# Side-chain swaps in a nanobody against an ArsR/SmtB family transcription factor

The starting design is a 116-residue nanobody modelled against an ArsR/SmtB family transcription factor from an unclassified Roseibium.

Target sequence, possibly one domain of the protein: MDRAFHALGDGTRREIISMLARSGAQSANQLRAPFNVAQPTISKHLKVLETAGLVRREVAGRVHLFHLETAPLQQAEDWIASHRSFWEGTLRRLDQFVGATDPEDGTS

Starting nanobody: EVQLVESGGGLVQAGGSLGLSCSASGLTLSELLTGWYRQAPGKQREFVARIIGDGRTGYADTVKGRFTISRDNAKNTVYLQMNSLKPEDTAVYYCSSDESDDKMYWGQGTLVTVSS

Backbone model:
């Protein structure tokens, strides 16, 4: 969980995840193609994603293919969803409180 | 010398079909990852499809079910069959081949125009 949230904190890593979701497994060359970043930077991002369990690599002849692993993403989503329901309840109580103090307080 | 040459581009009406080919010299495509990309004016180049050495294929969601990648090992040629074409498929289509994790070759591209 902690590694998944850390890995998702970077814009490039989120885009790599999106590419894999849209297109299936991709090589490092394919993942680097849309970014204006150096090759060591893309390799570092892939290693962070792999360590977090969000990506796995497969040997495919002379290249590695990187596959999206969805289980850690589902765990993060479930955590967010459970806490979103709590915050929505809190926001509804705050909204009712603000309505109860009604803007009429400010008029003359 | 390594060379990838695309062919088969042209003008086609929406709903139509078009076949592209990518012929290689200096590479043996049956051992490599070969892909198709496309670039519309003012947009980033985007992935379309790939085939790897063992024959497994992959597609972008936007083309799944309409496009088919295949390979003829005897001709050292990779194909992209495009069916149910839409105006949004208009782009220059590029062939690529990954020789290694850090070495990728590109063709010159072939223009596909889909009119409504």
């Amino acid at each position: 969980m902690d590694r998944a949230f850390h890995a998702l904190g970077d814009g490039t890593r989120r885009e790599i995840i999106s590419m894999l979701a849209r297109s299936g497994a991709q090589s490092a060359n394919q993942l680097r193609a849309p970014f204006n970043v150096a090759q060591p930077t893309i390799s570092k991002h892939l290693k962070v994603l792999e360590t977090a369990g969000l990506v796995r690599r497969e040997v495919a002849g002379r290249v590695h293919l990187f596959h999206l692993e969805t289980a850690p993403l589902q765990q993060a989503e479930d955590w967010i969803a459970s806490h979103r329901s709590f915050w929505e309840g809190t926001l509804r109580r705050l909204d009712q409180f603000v309505g109860a103090t009604d803007p009429e307080d400010g008029t003359s | 010398e390594v060379q990838l040459v695309e062919s088969g581009g042209g003008l086609v009406q929406a709903g139509g079909s078009l076949g592209l080919s990518c012929s290689a010299s200096g590479l043996t495509l049956s051992e490599l990852l070969t892909g198709w990309y496309r670039q519309a004016p003012g947009k980033q180049r985007e992935f379309v499809a790939r085939i790897i050495g063992d024959g497994r294929t992959g597609y972008a969601d936007t083309v799944k079910g309409r496009f088919t990648i295949s390979r003829d090992n005897a001709k050292n040629t990779v194909y992209l069959q495009m069916n149910s074409l839409k105006p949004e498929d208009t782009a220059v289509y590029y062939c690529s081949s990954d020789e290694s994790d850090d070495k990728m070759y590109w063709g010159q591209g072939t223009l596909v125009t889909v009119s409504s």

Numbering runs sequentially along each chain, not by an antibody scheme, and residues are the nanobody's unless marked as the target's. All structures and binding outcomes here are computed, and none has been tested experimentally.

CDR3 lies against the target's helical N29 and its strand residues V63 and H64. CDR1 meets target R62, while CDR2 reaches target A25, E58 and L65. The framework contributes too, with F47 against target S23 and Q26, and D61 against target R22.

Each variant makes one swap in the parent, the best design so far, and is compared with it.

## S100→F

S100 in CDR3 hydrogen-bonds through its backbone to target N29. Following S100→F, the complex shows greatly impaired predicted binding. The ring lies against target R62 and H64, but the N29 bond is gone and D101 loses part of its hold on the target strand. The bulk probably displaces the loop.

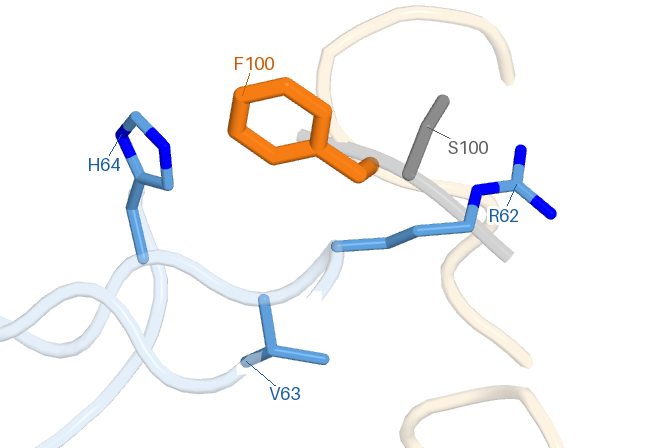
S100→F beside target R62, V63 and H64, with the old side chain gray, the new one orange and target residues blue. Here and below, any dashes link polar atoms that lie close in one sampled model; the text counts only contacts that most of the models share.

## D101→S

D101 in CDR3 touches target V63, hydrogen-bonds to target H64, and bonds through its backbone to target N29. The D101→S change seems to do little to predicted binding. Serine keeps only the N29 bond, while E99 gains a backbone bond to target R62. The aspartate's contacts may be dispensable, or the new bond may compensate.

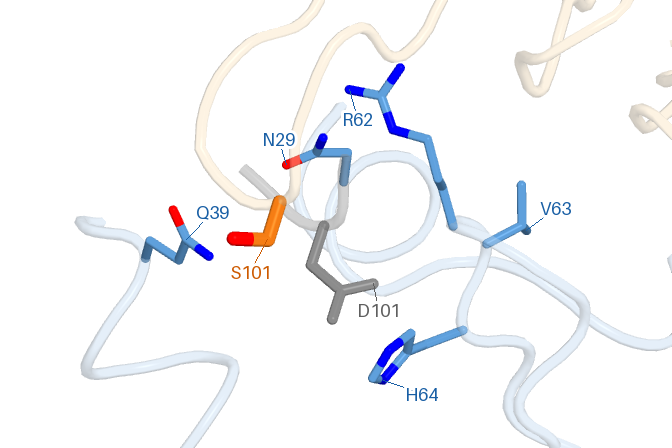
D101→S with target N29, R62, V63 and H64.

## D101→F

Phenylalanine now replaces the same aspartate beside target N29, V63 and H64. In this model, D101→F appears to leave the nanobody worse at binding. The ring rests on target H64 without hydrogen-bonding to it, and the N29 bond survives. Since serine also gives up the H64 bonds, size or hydrophobicity is the likelier problem.

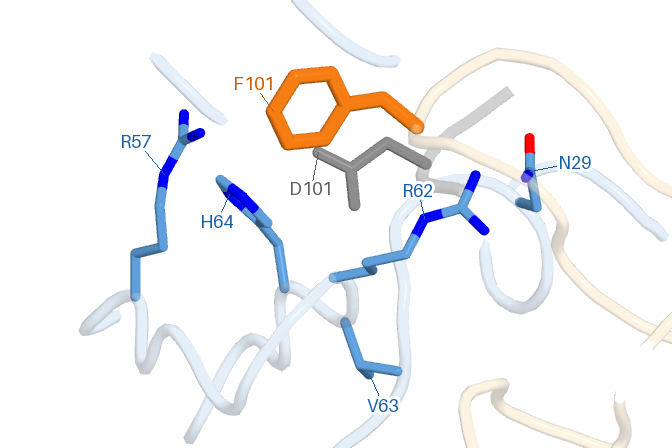
D101→F with target N29, R62, V63 and H64.

## S100→D

This swap puts a negative charge on position 100, whose backbone bonds to target N29. A quick pass on S100→D predicts about the same binding. Aspartate keeps that bond, although D101 loses its own to the same residue. A compact polar side chain apparently fits this parent.

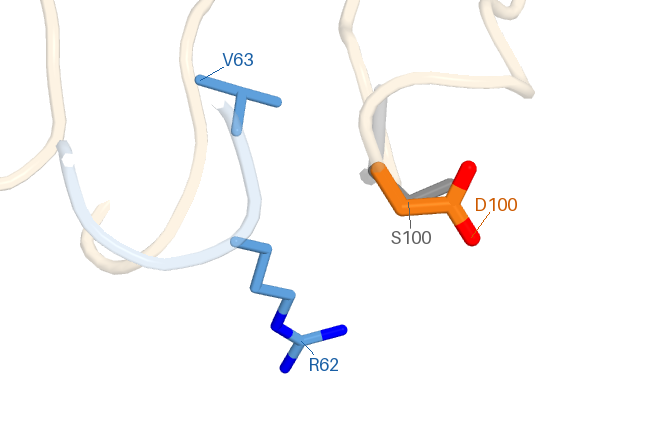
S100→D near target R62 and V63.

## K103→R

K103 in CDR3 only grazes target N29. Following K103→R, the complex shows essentially unchanged predicted binding. Arginine keeps the charge and is just as peripheral, so its extra hydrogen-bonding capacity seems to go unused.

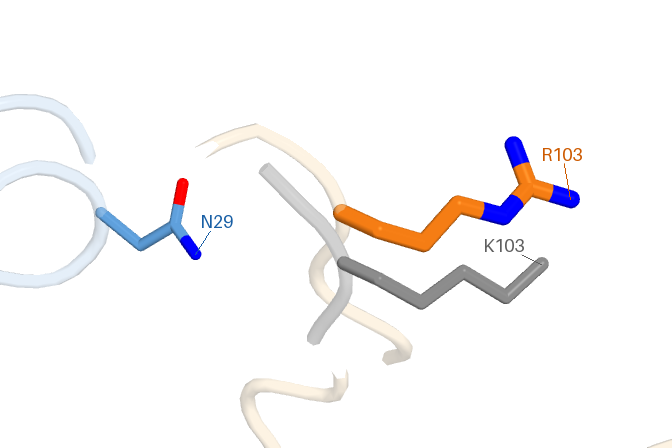
K103→R near target N29.

## E99→L

E99 in CDR3 makes only glancing contact with target R62. The E99→L change seems to make no real difference to modelled binding. Leucine also just brushes the arginine, suggesting that the acid contributes little despite the opposite charge nearby.

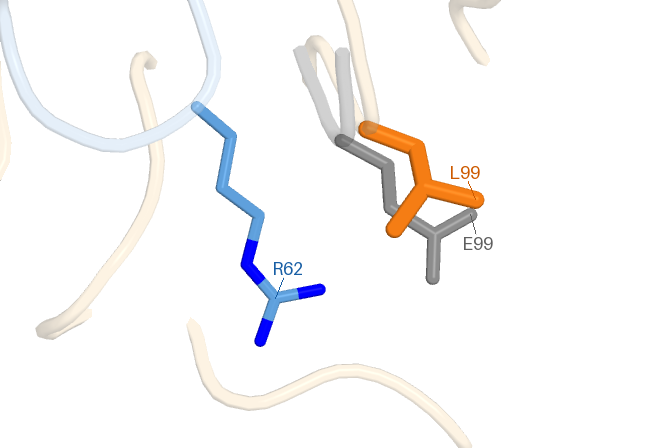
E99→L near target R62.

## M104→Q

M104 in CDR3 rests against target N29. In this model, M104→Q appears to leave the nanobody better at binding, and the variant becomes the parent. Glutamine keeps the contact, while in the framework Y37 and F47 gain contact with target Q30, and Q44 with target P34. An amide may suit this polar helix surface better than methionine, letting the framework settle closer.

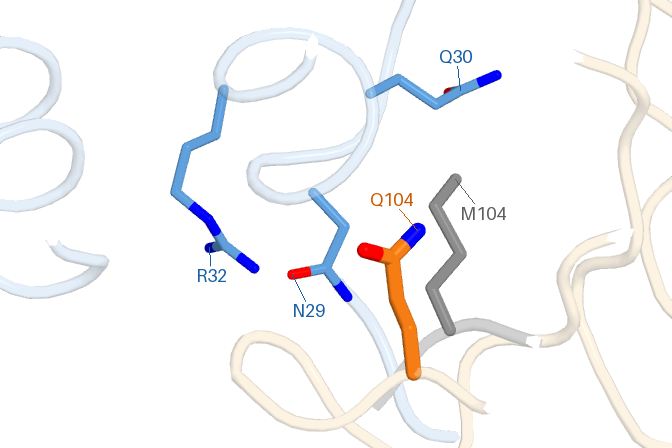
M104→Q with target N29, Q30 and R32.

## R56→H

R56 in CDR2 forms a salt bridge with E58 on a target strand. A quick pass on R56→H predicts weaker binding. Histidine, shorter and mostly uncharged, finds no stable partner, and D61 shifts its backbone bond from target S23 to R22. The missing salt bridge is the likely cost.

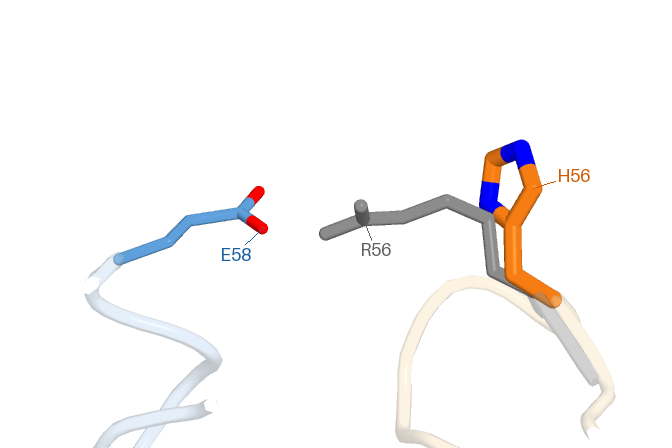
R56→H near target E58.

## R56→K

Lysine is next in place of the arginine that pairs with target E58. Following R56→K, the complex shows impaired predicted binding. Lysine scarcely reaches E58, and the bonds from D61 to target S23 and D98 to target N29 disappear. Positive charge alone seems insufficient without arginine's reach and broad guanidinium group.

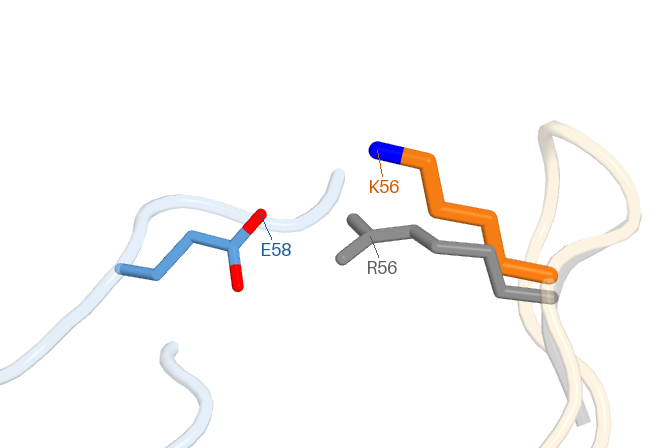
R56→K near target E58.

## S100→G

Glycine removes the side chain from S100, whose backbone bonds to target N29. The S100→G change seems to hurt predicted binding severely. Glycine only skims target N29, R62 and V63, and the D61 bond to target S23 and D98 bond to target N29 are also lost. Added flexibility may unsettle the loop: even a backbone contact can depend on the side chain.

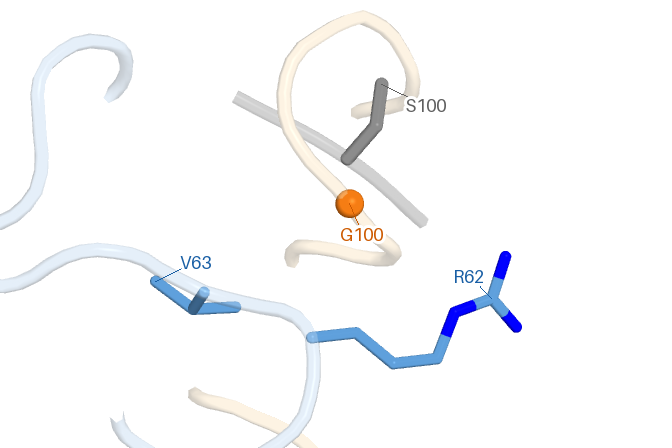
S100→G near target R62 and V63.

## R50→Y

R50 in CDR2 hydrogen-bonds to the backbone of target A25 and lies against target Q30 and L65. In this model, R50→Y appears to leave the nanobody better at binding, so Y50 joins Q104 in the parent. Tyrosine preserves these contacts and adds packing against A25, although D98 loses its bond to target S27. The ring probably fills this partly nonpolar site better, while its hydroxyl can still bond to the backbone.

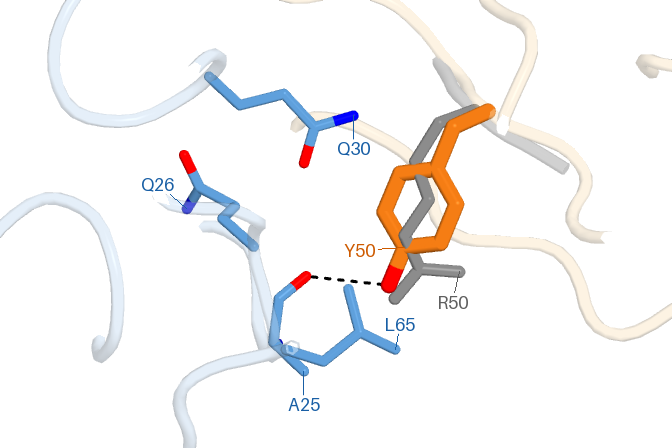
R50→Y with target A25, Q26, Q30 and L65.

## Q104→L

The parent's Q104 sits against target N29. A quick pass on Q104→L predicts poorer binding. Leucine still touches N29, D101 loses its backbone bond there, and D98 regains its bond to target S27. With methionine and leucine both trailing glutamine, the site seems to prefer a polar side chain.

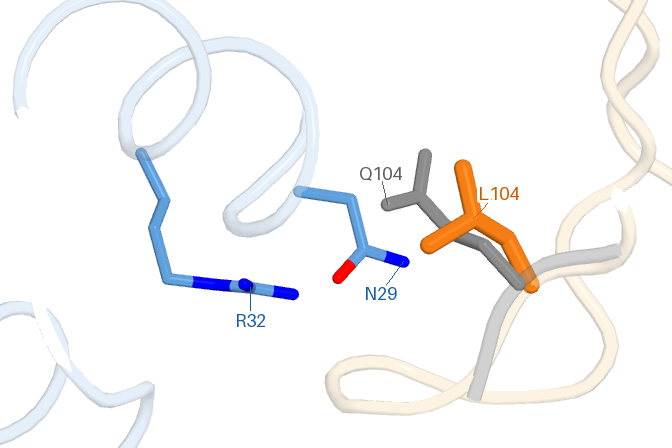
Q104→L with target N29 and R32.

## S100→D alongside Y50 and Q104

Aspartate is tried again in the updated parent, where the S100 backbone still bonds to target N29. Following S100→D, the complex shows impaired predicted binding. The bond persists, and the contacts offer no explanation. A swap tolerated in one parent can evidently be costly in another.

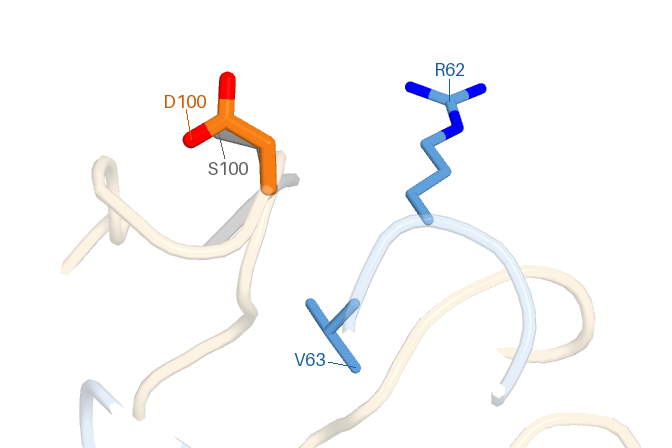
S100→D near target R62 and V63.

## D98→E

D98 in CDR3 touches and hydrogen-bonds to target N29. The D98→E change seems to leave predicted binding about level. The longer glutamate keeps these contacts and also bonds to target S27. Its extra flexibility may offset that gain.

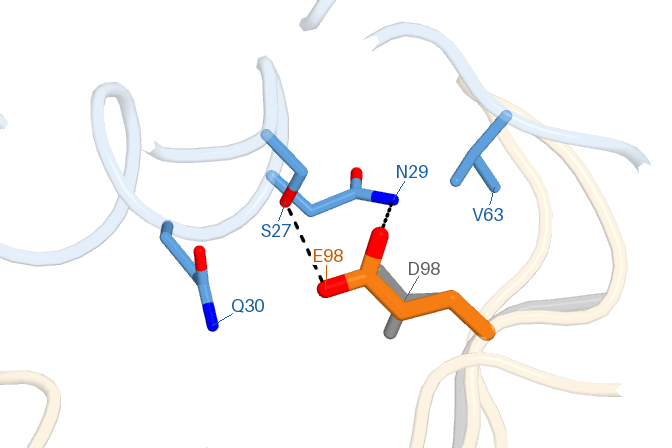
D98→E with target S27, N29, Q30 and V63.

## D102→N

D102 in CDR3 leans on Q39 in a target helix. In this model, D102→N appears to leave the nanobody no better or worse at binding. Asparagine keeps the contact, though D101 loses its backbone bond to target N29. The charge at 102 looks unnecessary.

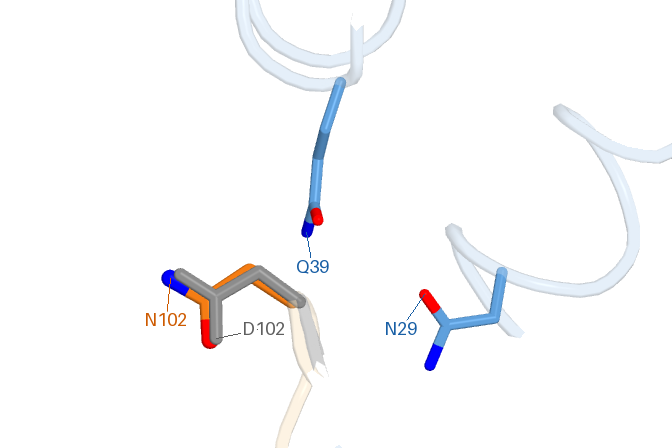
D102→N with target N29 and Q39.

## D102→Y

A large aromatic now replaces the aspartate beside target Q39. A quick pass on D102→Y predicts little change in binding. Tyrosine touches Q39 and gains no other partner, suggesting room for a ring but no pocket to reward it.

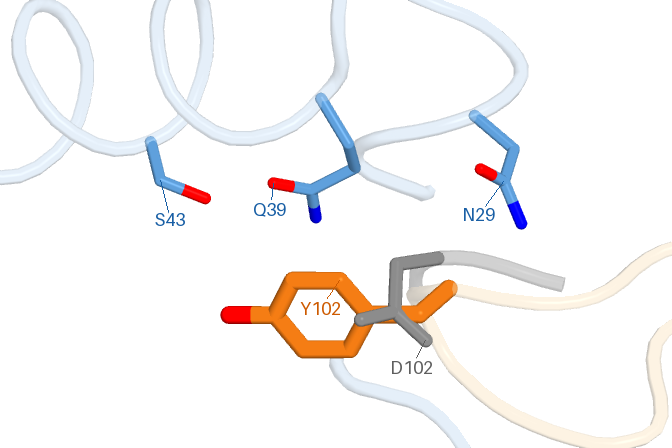
D102→Y with target N29, Q39 and S43.

## S100→F alongside Y50 and Q104

Phenylalanine returns to position 100, where the parent's serine backbone bonds to target N29. Following S100→F, the complex shows greatly impaired predicted binding. The nanobody has no reliable modelled placement, so contacts cannot be interpreted. The outcome is consistent with the loop being unable to accommodate a ring here.

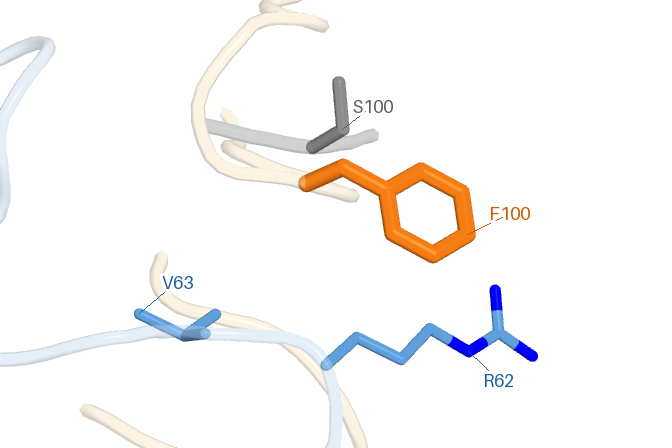
S100→F near target R62 and V63.

## L32→R

L32 in CDR1 lies against target R62. The L32→R change seems to have little effect on predicted binding. Arginine keeps the contact while bringing like charges close together. Packing between the long side chains may offset the repulsion, or water may screen it.

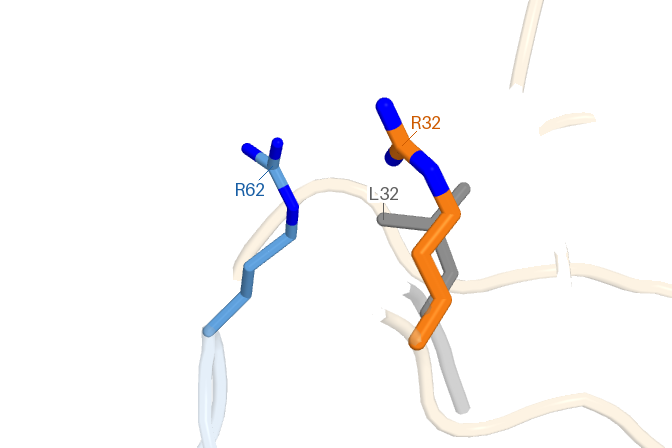
L32→R beside target R62.

## D102→T

Threonine puts a short, branched side chain in place of the aspartate touching target Q39. In this model, D102→T appears to leave binding about where it was. The Q39 contact remains, and D101 loses its backbone bond to target N29, as with asparagine. Position 102 seems permissive in both shape and charge.

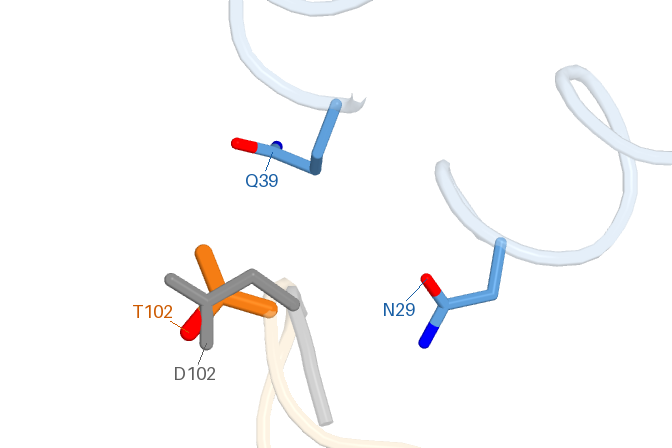
D102→T with target N29 and Q39.

## The resulting design

The best design carries M104→Q and R50→Y. It is predicted to bind far better than the start, with moderate confidence in the modelled interface.

Final nanobody: EVQLVESGGGLVQAGGSLGLSCSASGLTLSELLTGWYRQAPGKQREFVAYIIGDGRTGYADTVKGRFTISRDNAKNTVYLQMNSLKPEDTAVYYCSSDESDDKQYWGQGTLVTVSS

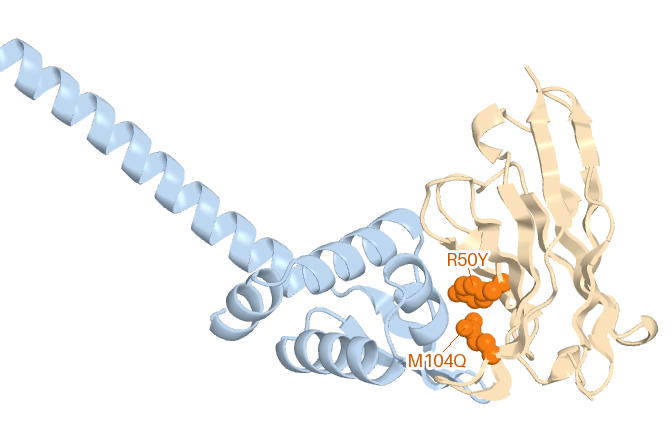
The whole final complex, with the target pale blue, the nanobody pale orange and side chains that differ from the start as orange spheres.

## What this target wants from a binder

The predictions favor tyrosine at 50, packed against target A25, Q30 and L65 while bonding to the A25 backbone. They favor arginine at 56 for the salt bridge with target E58, which neither lysine nor histidine reproduces.

Around target N29, they favor polar CDR3 residues: glutamine at 104, serine at 100, aspartate or serine at 101, and either acid at 98. The E31 salt bridge to target R62 and the framework contacts of Y37, Q44, F47 and D61 complete the modelled interface, though no swap tests them directly.

The models argue most strongly against phenylalanine or glycine at 100. They also disfavor aspartate there in the improved design, phenylalanine at 101, and methionine or leucine at 104. Positions 32, 99, 102 and 103 tolerate the swaps tried, with no predicted gain.